# Editing an antibody Fv against a Methylobacterium DUF6894 protein

The starting design is an antibody Fv set against a DUF6894 domain-containing protein from Methylobacterium, with its light CDR3 lying across the target's strands and its heavy CDRs along a neighbouring loop. All structures are computed, and each effect comes from comparing predicted interfaces, not from measurement.

Target sequence: MPTRLYRFHCTDGHDLVADLRGKRLPTVALVRMHAERVALKLMRGGGKLDWSAWQVDVYDATGRPVTSKPFTDLLR

Starting design: VH: EVQLAESGGGLVQPGGSLRLSCAASGFTFGNYIVHWVRQVTGNGLEWVSTIADGGLEFYSDSVKGRFTVSRENAKNALFLQINGLRAGDTAVYYCARLGRRRGHYSPLWGRGTLVTVSS VL: DIQMTQSPSSLSASLGDRVTITCRASQTIRKSLNWYQQKPGKAPKLLIYGASILAIGVPSRFSGSGSGTDFTLTISSLQPEDFATYYCQQTFFSLLITFGQGTRLEIK

Co-folded model of the target and the binder:
Amino acid sequence: MPTRLYRFHCTDGHDLVADLRGKRLPTVALVRMHAERVALKLMRGGGKLDWSAWQVDVYDATGRPVTSKPFTDLLR
Amino acid sequence: EVQLAESGGGLVQPGGSLRLSCAASGFTFGNYIVHWVRQVTGNGLEWVSTIADGGLEFYSDSVKGRFTVSRENAKNALFLQINGLRAGDTAVYYCARLGRRRGHYSPLWGRGTLVTVSS
Amino acid sequence: DIQMTQSPSSLSASLGDRVTITCRASQTIRKSLNWYQQKPGKAPKLLIYGASILAIGVPSRFSGSGSGTDFTLTISSLQPEDFATYYCQQTFFSLLITFGQGTRLEIK
Repeated sequence: MPTRLYRFHCTDGHDLVADLRGKRLPTVALVRMHAERVALKLMRGGGKLDWSAWQVDVYDATGRPVTSKPFTDLLR
Repeated sequence: EVQLAESGGGLVQPGGSLRLSCAASGFTFGNYIVHWVRQVTGNGLEWVSTIADGGLEFYSDSVKGRFTVSRENAKNALFLQINGLRAGDTAVYYCARLGRRRGHYSPLWGRGTLVTVSS
Repeated sequence: DIQMTQSPSSLSASLGDRVTITCRASQTIRKSLNWYQQKPGKAPKLLIYGASILAIGVPSRFSGSGSGTDFTLTISSLQPEDFATYYCQQTFFSLLITFGQGTRLEIK
């Protein structure tokens, strides 16, 4: 399966943690899995910040939107 | 008190260019996501462009290749360069800081600047 | 891109009426939808976020509902200050915001 470049930007609509490098992935299922890992990594590194409005927005190499995942779907 | 103020609108011929400005007071643009939104008189709101930290720029399909968004941190201002203007670009142009920091919306809109493209 | 379609485009109503405005997204946006009110010469004012959550200072006669692709703004008893244009806005992608075409609410 050919890989495609995706970028995983985290945002609350006010601030942004940009993914300038991106990641090449072959399937949408792996894209969804990586989005979860990006969100979890940011929450662990950010400590006790309020993540309730945050989401990971995924874009393809042409800048088209692919999917979006709220951080609240991952909070335990 | 936080405010946004747009300027640089005016009357322009088709094919012409303008540089719109968005000046912030009471806060620093640096890291904030800011949108340009336009409104044709009597019609709806249309998203134009977004600038964000990390050099990210996003454009609607209707303006791609003609409009360029930028910032000058030393002036605490954002700019929208609008080229190749057409009659359909006639609108009031707003800059807006939106989003929901910590679950709270504090939307901030400017007053708008009018761009008129006369044939 | 996500397209937002509002219905109706315009609506005439009397004071005290119950008014319903709908918004449809071209794909699921879960509950990532805002409603705005705009009066002539003014910037838009946020009414509802997250499909159903009232913004601070908004009267309780305003309510929102829906999830997925179909959303509703309701005014339970129309007041004189409610005559305005209403817009929905998707927030599913925060960096590429999209508005509905608007619904103009006029006094009958």

Numbering is sequential along each chain, and binder residues are marked heavy or light. Light F93 rests on target D57 and the stretch from P65 to S68, while light L95 and L96 meet target Y59. Heavy Y32, I33, R97 and R101 gather around target H14. Each variant is built on and compared with the template, the best design so far.

## Heavy F to L at position 58 and R to L at position 101

Heavy F58, in CDR2, packs against target Y59. Heavy R101, in CDR3, lies against target H14 and forms a salt bridge with D15. The variant is predicted to be affinity-lowering.

Heavy L58 finds no steady partner, and heavy L101 keeps H14 but cannot pair with D15. Losing the aromatic contact, the charge pair or both could explain the result.

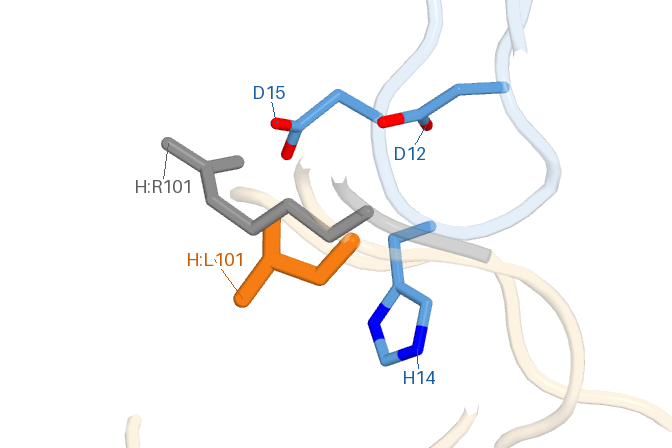
Heavy R to L at position 101 beside target D12, H14 and D15, with the old side chain gray, the new one orange and target residues blue. These views use one predicted model apiece and draw its polar contacts as dashes; the discussion ignores those that don't recur across predictions.

## Heavy R to L at position 97 and G to N at position 99

In CDR3, heavy R97 rests on target H14, and heavy G99 only grazes target D12, G13 and H14. With both edits, the binder is expected to match the template in binding.

Heavy N99 settles on target G13, while heavy L97 has no lasting contact and heavy I33 lets go of target H14 and L16. Gains elsewhere, including a salt bridge from light R30 to target D73, may offset those losses.

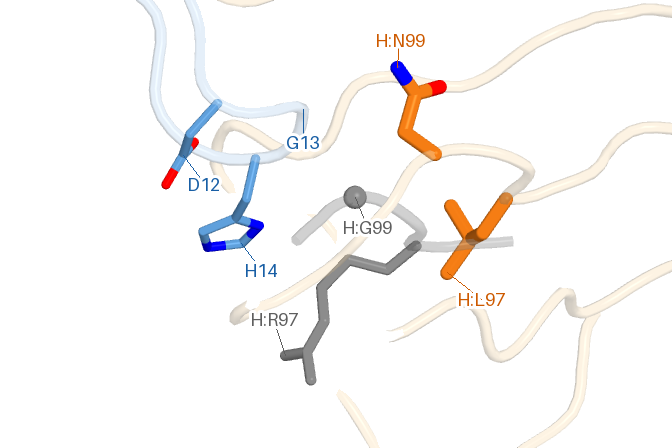
Heavy G to N at position 99 and R to L at position 97 near target D12, G13 and H14.

## Light L to V at position 96

Light L96, in CDR3, packs against target Y59 and P65. In the model, the valine variant seems to bind more strongly than the template, and it becomes the new template.

Light V96 keeps both partners, and the backbone of light T91 gains a hydrogen bond to target Q55. The shorter side chain may let the loop seat better while still covering this nonpolar patch.

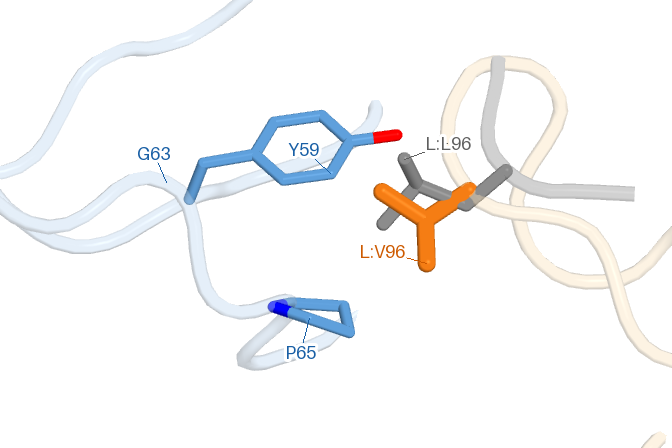
Light L to V at position 96 beside target Y59, G63 and P65.

## Light F to N at position 93 and V to M at position 96

Light F93 spans target D57 and P65 through S68, and light V96 covers target Y59 and P65. Carrying these edits, the binder forms a weaker predicted interaction than the template does.

Light N93 hydrogen-bonds to target Y59 but abandons the ring's whole footprint. Light M96 keeps the valine's partners, and heavy D61 loses a salt bridge to target R64. The missing ring is a plausible cause, though neither edit is tested alone.

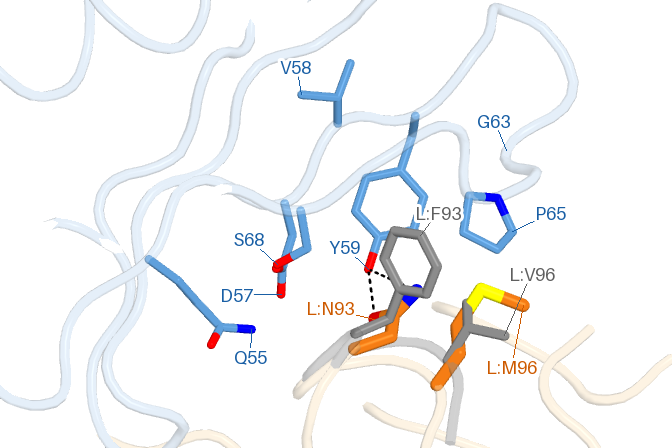
Light F to N at position 93 and V to M at position 96 near target D57, Y59, P65 and S68.

## Heavy I to V at position 33 and F to P at position 58, light R to I at position 30

Heavy I33, in CDR1, touches target G13, H14 and L16, with a backbone hydrogen bond to H14. Heavy F58 covers target Y59 and G63. Light R30, in CDR1, bonds to the backbone of target S68 and leans on P70. The variant is predicted to be strongly affinity-lowering.

The model cannot place it reliably, so its contacts are unknown. Disturbing separate anchors at once may be too much, and proline could also distort heavy CDR2.

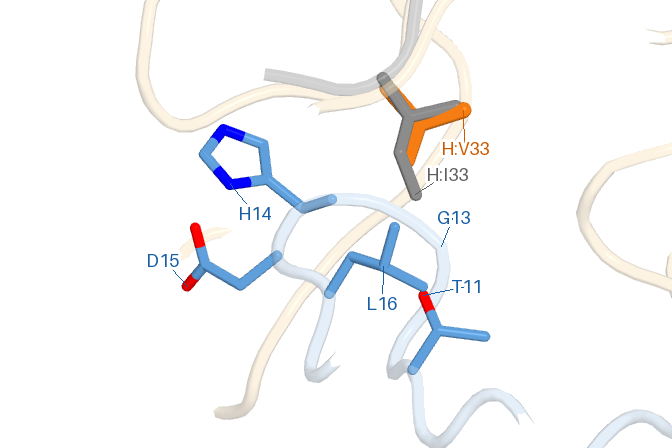
Heavy I to V at position 33, laid onto the template's pose, near target G13, H14 and L16.

## Heavy L to Y at position 56

Heavy L56, in CDR2, sits against target H9 and L20. With tyrosine here, the binder is expected to underperform the template.

Heavy Y56 adds packing on target L16 and A18 and hydrogen bonds to target R7 and the D19 backbone. However, light T91 loses its bond to target Q55. The bulky ring may gain local contacts at the expense of the fit elsewhere.

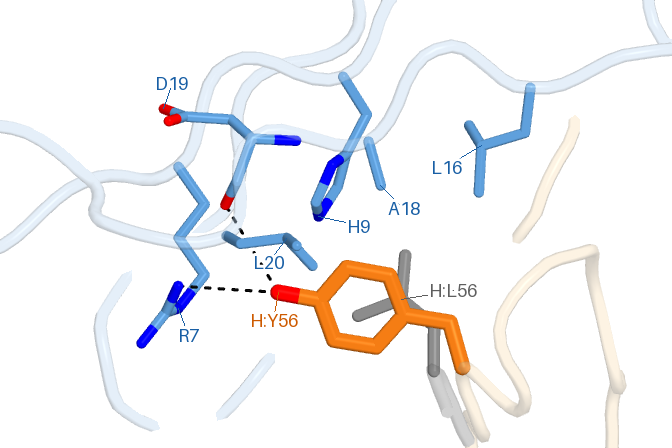
Heavy L to Y at position 56 among target R7, H9, L16, A18, D19 and L20.

## Heavy A to S at position 52, light R to S at position 30 and S to Y at position 94

Heavy A52 brushes target L16, light R30 holds target S68 and P70, and light S94 hydrogen-bonds to target Q55 and, through its backbone, D57. This variant seems, by prediction, to bind less strongly than the template.

Heavy S52 packs against target L16, and light Y94 spreads over target T11 to G13 and Q55. Light S30 loses its hold, and heavy R100 loses a backbone bond to target D12. The tyrosine may crowd that loop, or the missing arginine may be responsible.

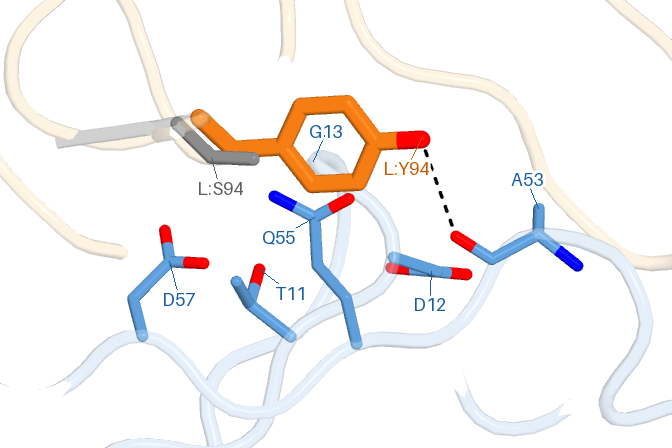
Light S to Y at position 94 near target T11, D12, G13, A53, Q55 and D57.

## Heavy Y to D at position 32, light S to V at position 94

Heavy Y32, in CDR1, lies against target H14, and light S94 bonds to target Q55 and D57. Carrying both edits, the binder forms a stronger computed interaction than the template, and both go forward.

Light V94 trades the Q55 bond for packing on target T11 and G13. Heavy D32 hardly reaches H14 and heavy I33 withdraws from it, while heavy R100 and K64 gain bonds to the target backbone at D12 and T62. A compact nonpolar group may suit the surface at T11, but the credit cannot be divided.

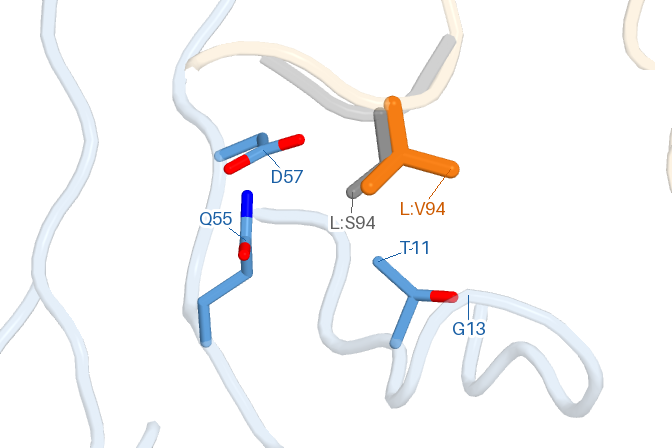
Light S to V at position 94 beside target T11, G13, Q55 and D57.

## Heavy D to S at position 53, light I to N at position 53

Heavy D53 skims target L16 and A18, and light I53, in CDR2, has no steady contact. The variant is predicted to be affinity-preserving.

The new residues stay just as peripheral, which probably explains the tolerance. The template is unchanged.

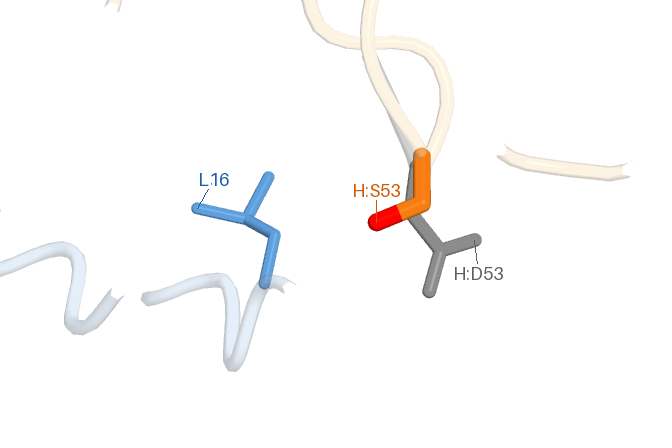
Heavy D to S at position 53 near target L16.

## Heavy D to S at position 53 and G to D at position 99, light F to Q at position 92

Heavy D53 skims target L16 and A18, and heavy G99 grazes target G13. Light F92 packs against target S68 and bonds through its backbone to Q55 and S68. So edited, the binder is expected to outperform the template, and all three edits are kept.

Heavy D99 packs against target H14 and hydrogen-bonds to it, as suits a carboxylate beside a histidine. Heavy R100 gains a backbone bond to target G13. Light Q92 retains the Q55 bond and S68 packing, though light V94 loses its bond to target D57. Heavy S53 remains marginal, so the gain more likely comes from the other edits.

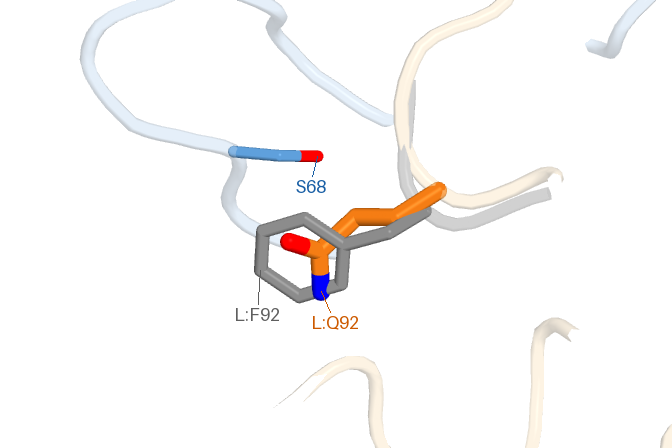
Light F to Q at position 92 beside target S68.

## Heavy L to V at position 56

Heavy L56 now rests on target H9 and A18. The valine variant seems to bind about as strongly as the template in the model, and it is not kept.

Heavy V56 packs against target L16 instead, apparently exchanging one modest contact area for another.

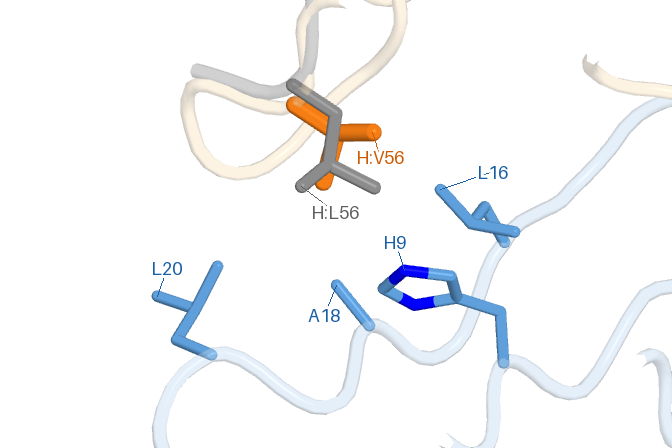
Heavy L to V at position 56 near target H9, L16, A18 and L20.

## Heavy L to M at position 56 and R to M at position 101

Heavy L56 touches target H9 and A18, while heavy R101 both packs against and hydrogen-bonds to target H14. Carrying the methionines, the binder forms a weaker predicted interaction than the template.

Heavy M56 keeps its partners and adds target L16. Heavy M101 retains the packing but loses the hydrogen bond. Together with the earlier leucine variant, this suggests a need for a polar group at heavy 101, although neither variant isolates it.

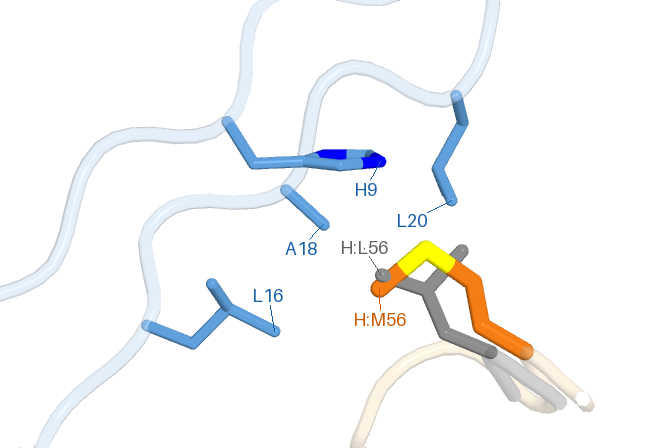
Heavy L to M at position 56 among target H9, L16, A18 and L20.

## Heavy R to G at position 102, light F to P at position 93

Heavy R102, in CDR3, has no lasting contact. Light F93 covers target D57, Y59, P65, T67 and S68. The variant is predicted to be sharply affinity-lowering.

Heavy G102 stays clear of the target. Light P93 no longer reaches T67 or S68, and light Q92 loses its bond to target Q55. The contacts point toward the proline, though glycine could also loosen heavy CDR3.

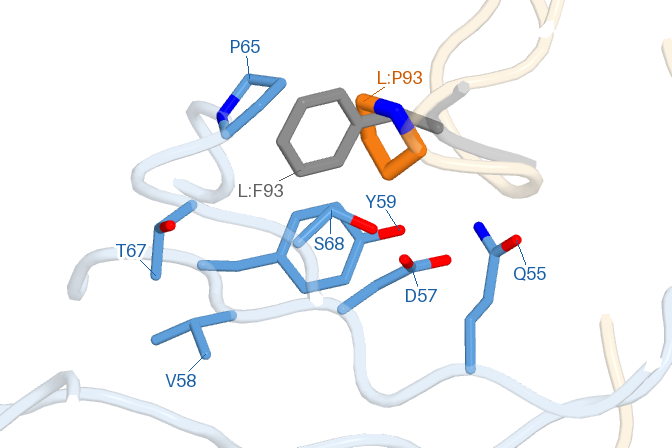
Light F to P at position 93 near target Q55, D57, Y59, P65, T67 and S68.

## Heavy G to K at position 54 and L to V at position 56, light F to P at position 93

Heavy G54, in CDR2, brushes target L20, heavy L56 meets target H9 and A18, and light F93 spans the strands from target D57 to S68. With these edits, the binder is expected to fall far short of the template.

Heavy K54 remains marginal, and heavy V56 touches target H9 and L16. Light P93 again gives up target T67 and S68. Since heavy V56 is tolerated alone, the proline is the likelier cause.

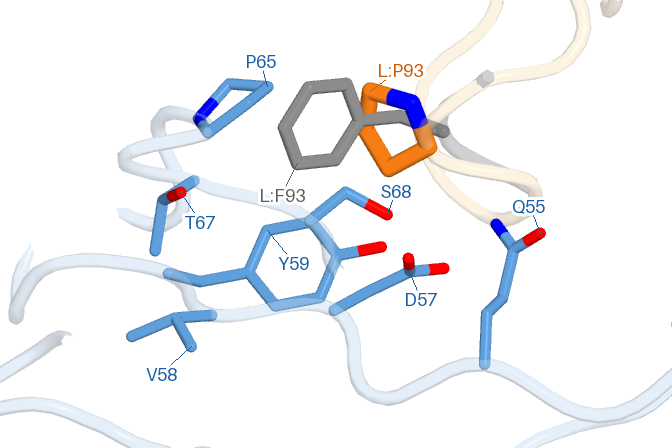
Light F to P at position 93 beside target D57, Y59, P65, T67 and S68.

## Light F to P at position 93

Here only light F93, with its footprint on target D57, Y59, P65, T67 and S68, is replaced. The variant seems, by prediction, to bind much less strongly than the template.

The T67 and S68 packing and the bond from light Q92 to target Q55 disappear, and a restored bond from light V94 to target D57 does not compensate. This edit alone is enough for a large predicted loss, probably because proline covers less surface and constrains the loop's backbone.

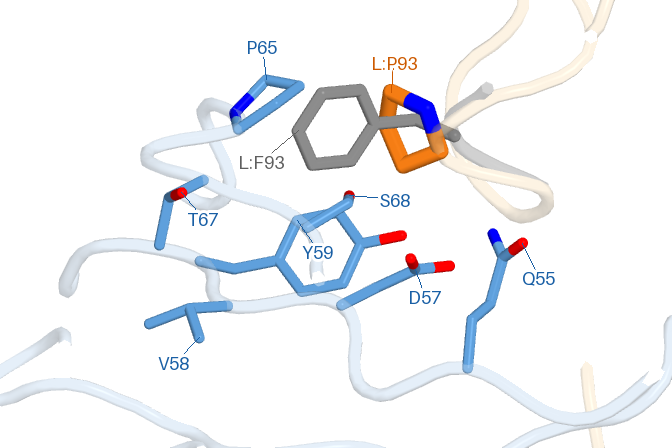
Light F to P at position 93 against target Q55, D57, P65, T67 and S68.

## Heavy G to K at position 54

Heavy G54 makes only glancing contact with target L20. Carrying lysine, the binder forms a computed interaction that matches the template's, and the template stays.

Heavy K54 packs against target A18 and L20 while heavy L56 leaves A18, so the lysine appears largely to take over a neighbour's contact.

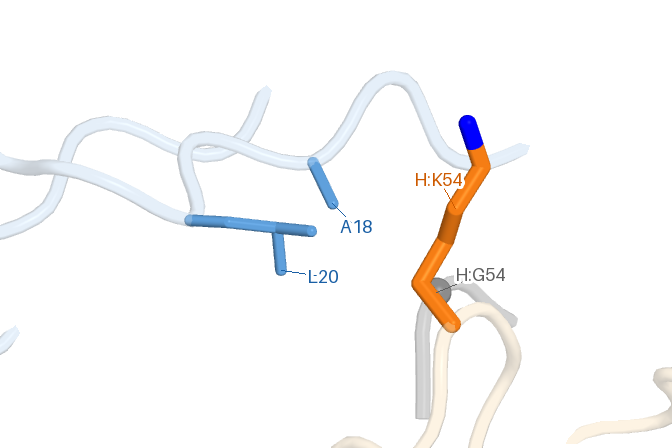
Heavy G to K at position 54 beside target A18 and L20.

## Heavy G to K at position 54, light F to P at position 93

Heavy G54 grazes target L20, and light F93 covers target D57, Y59, P65, T67 and S68. The variant is predicted to be strongly affinity-lowering.

Heavy K54 again reaches target A18 and L20, but light P93 keeps only target Y59 and P65. The lysine's packing apparently cannot make up for the missing ring.

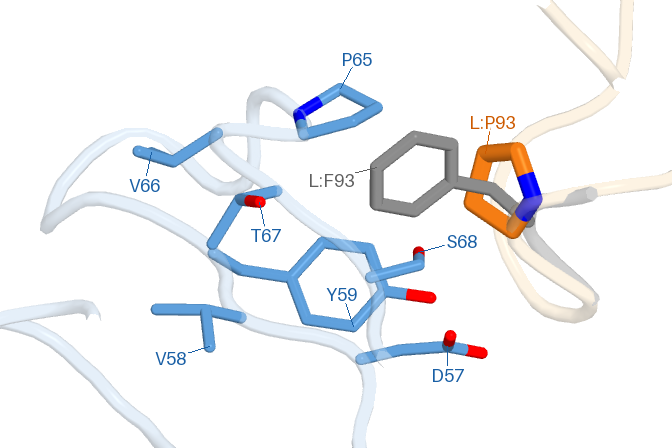
Light F to P at position 93 near target D57, Y59, P65, V66, T67 and S68.

## The resulting design

The best design carries heavy Y to D at position 32, D to S at position 53 and G to D at position 99, with light F to Q at position 92, S to V at position 94 and L to V at position 96. Its interface is modelled with confidence, and it is predicted to bind far better than the start.

Final design: VH: EVQLAESGGGLVQPGGSLRLSCAASGFTFGNDIVHWVRQVTGNGLEWVSTIASGGLEFYSDSVKGRFTVSRENAKNALFLQINGLRAGDTAVYYCARLDRRRGHYSPLWGRGTLVTVSS VL: DIQMTQSPSSLSASLGDRVTITCRASQTIRKSLNWYQQKPGKAPKLLIYGASILAIGVPSRFSGSGSGTDFTLTISSLQPEDFATYYCQQTQFVLVITFGQGTRLEIK

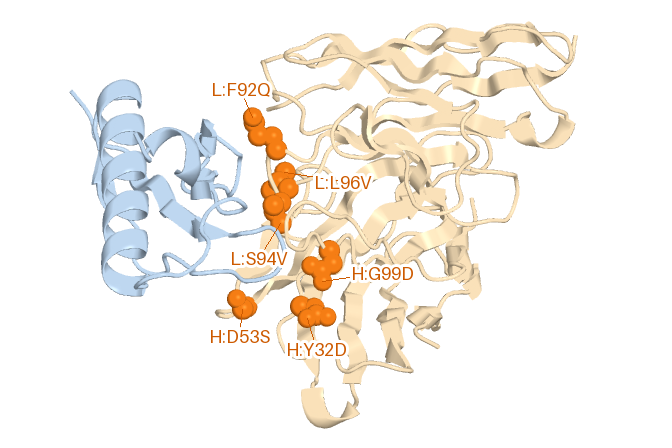
The whole final complex, with the target pale blue, the binder pale orange and side chains that differ from the start as orange spheres.

## What this target wants from a binder

The predictions favor a light CDR3 that covers the target's strands. Light 93 does best as a broad aromatic reaching target T67 and S68. Light L95 packs against target H9, L16 and Y59, and light 96 favors compact valine over leucine against Y59 and P65. Valine at light 94 and glutamine at light 92 also fit, though each arrives with other edits.

Around target D12 to H14, the predictions favor hydrogen-bonding side chains, supplied by heavy D99, R100 and R101. Heavy 56 suits leucine or valine. Heavy F58 on target Y59 and light R30 near target P70 and D73 look worth keeping, on the evidence of combined edits, as does the salt bridge from heavy D61 to target R64. Heavy 53 and 54 appear tolerant.

The predictions argue most clearly against proline at light 93, then against tyrosine at heavy 56, and more tentatively against nonpolar residues at heavy 101. Extra contacts at one position do not by themselves improve predicted binding.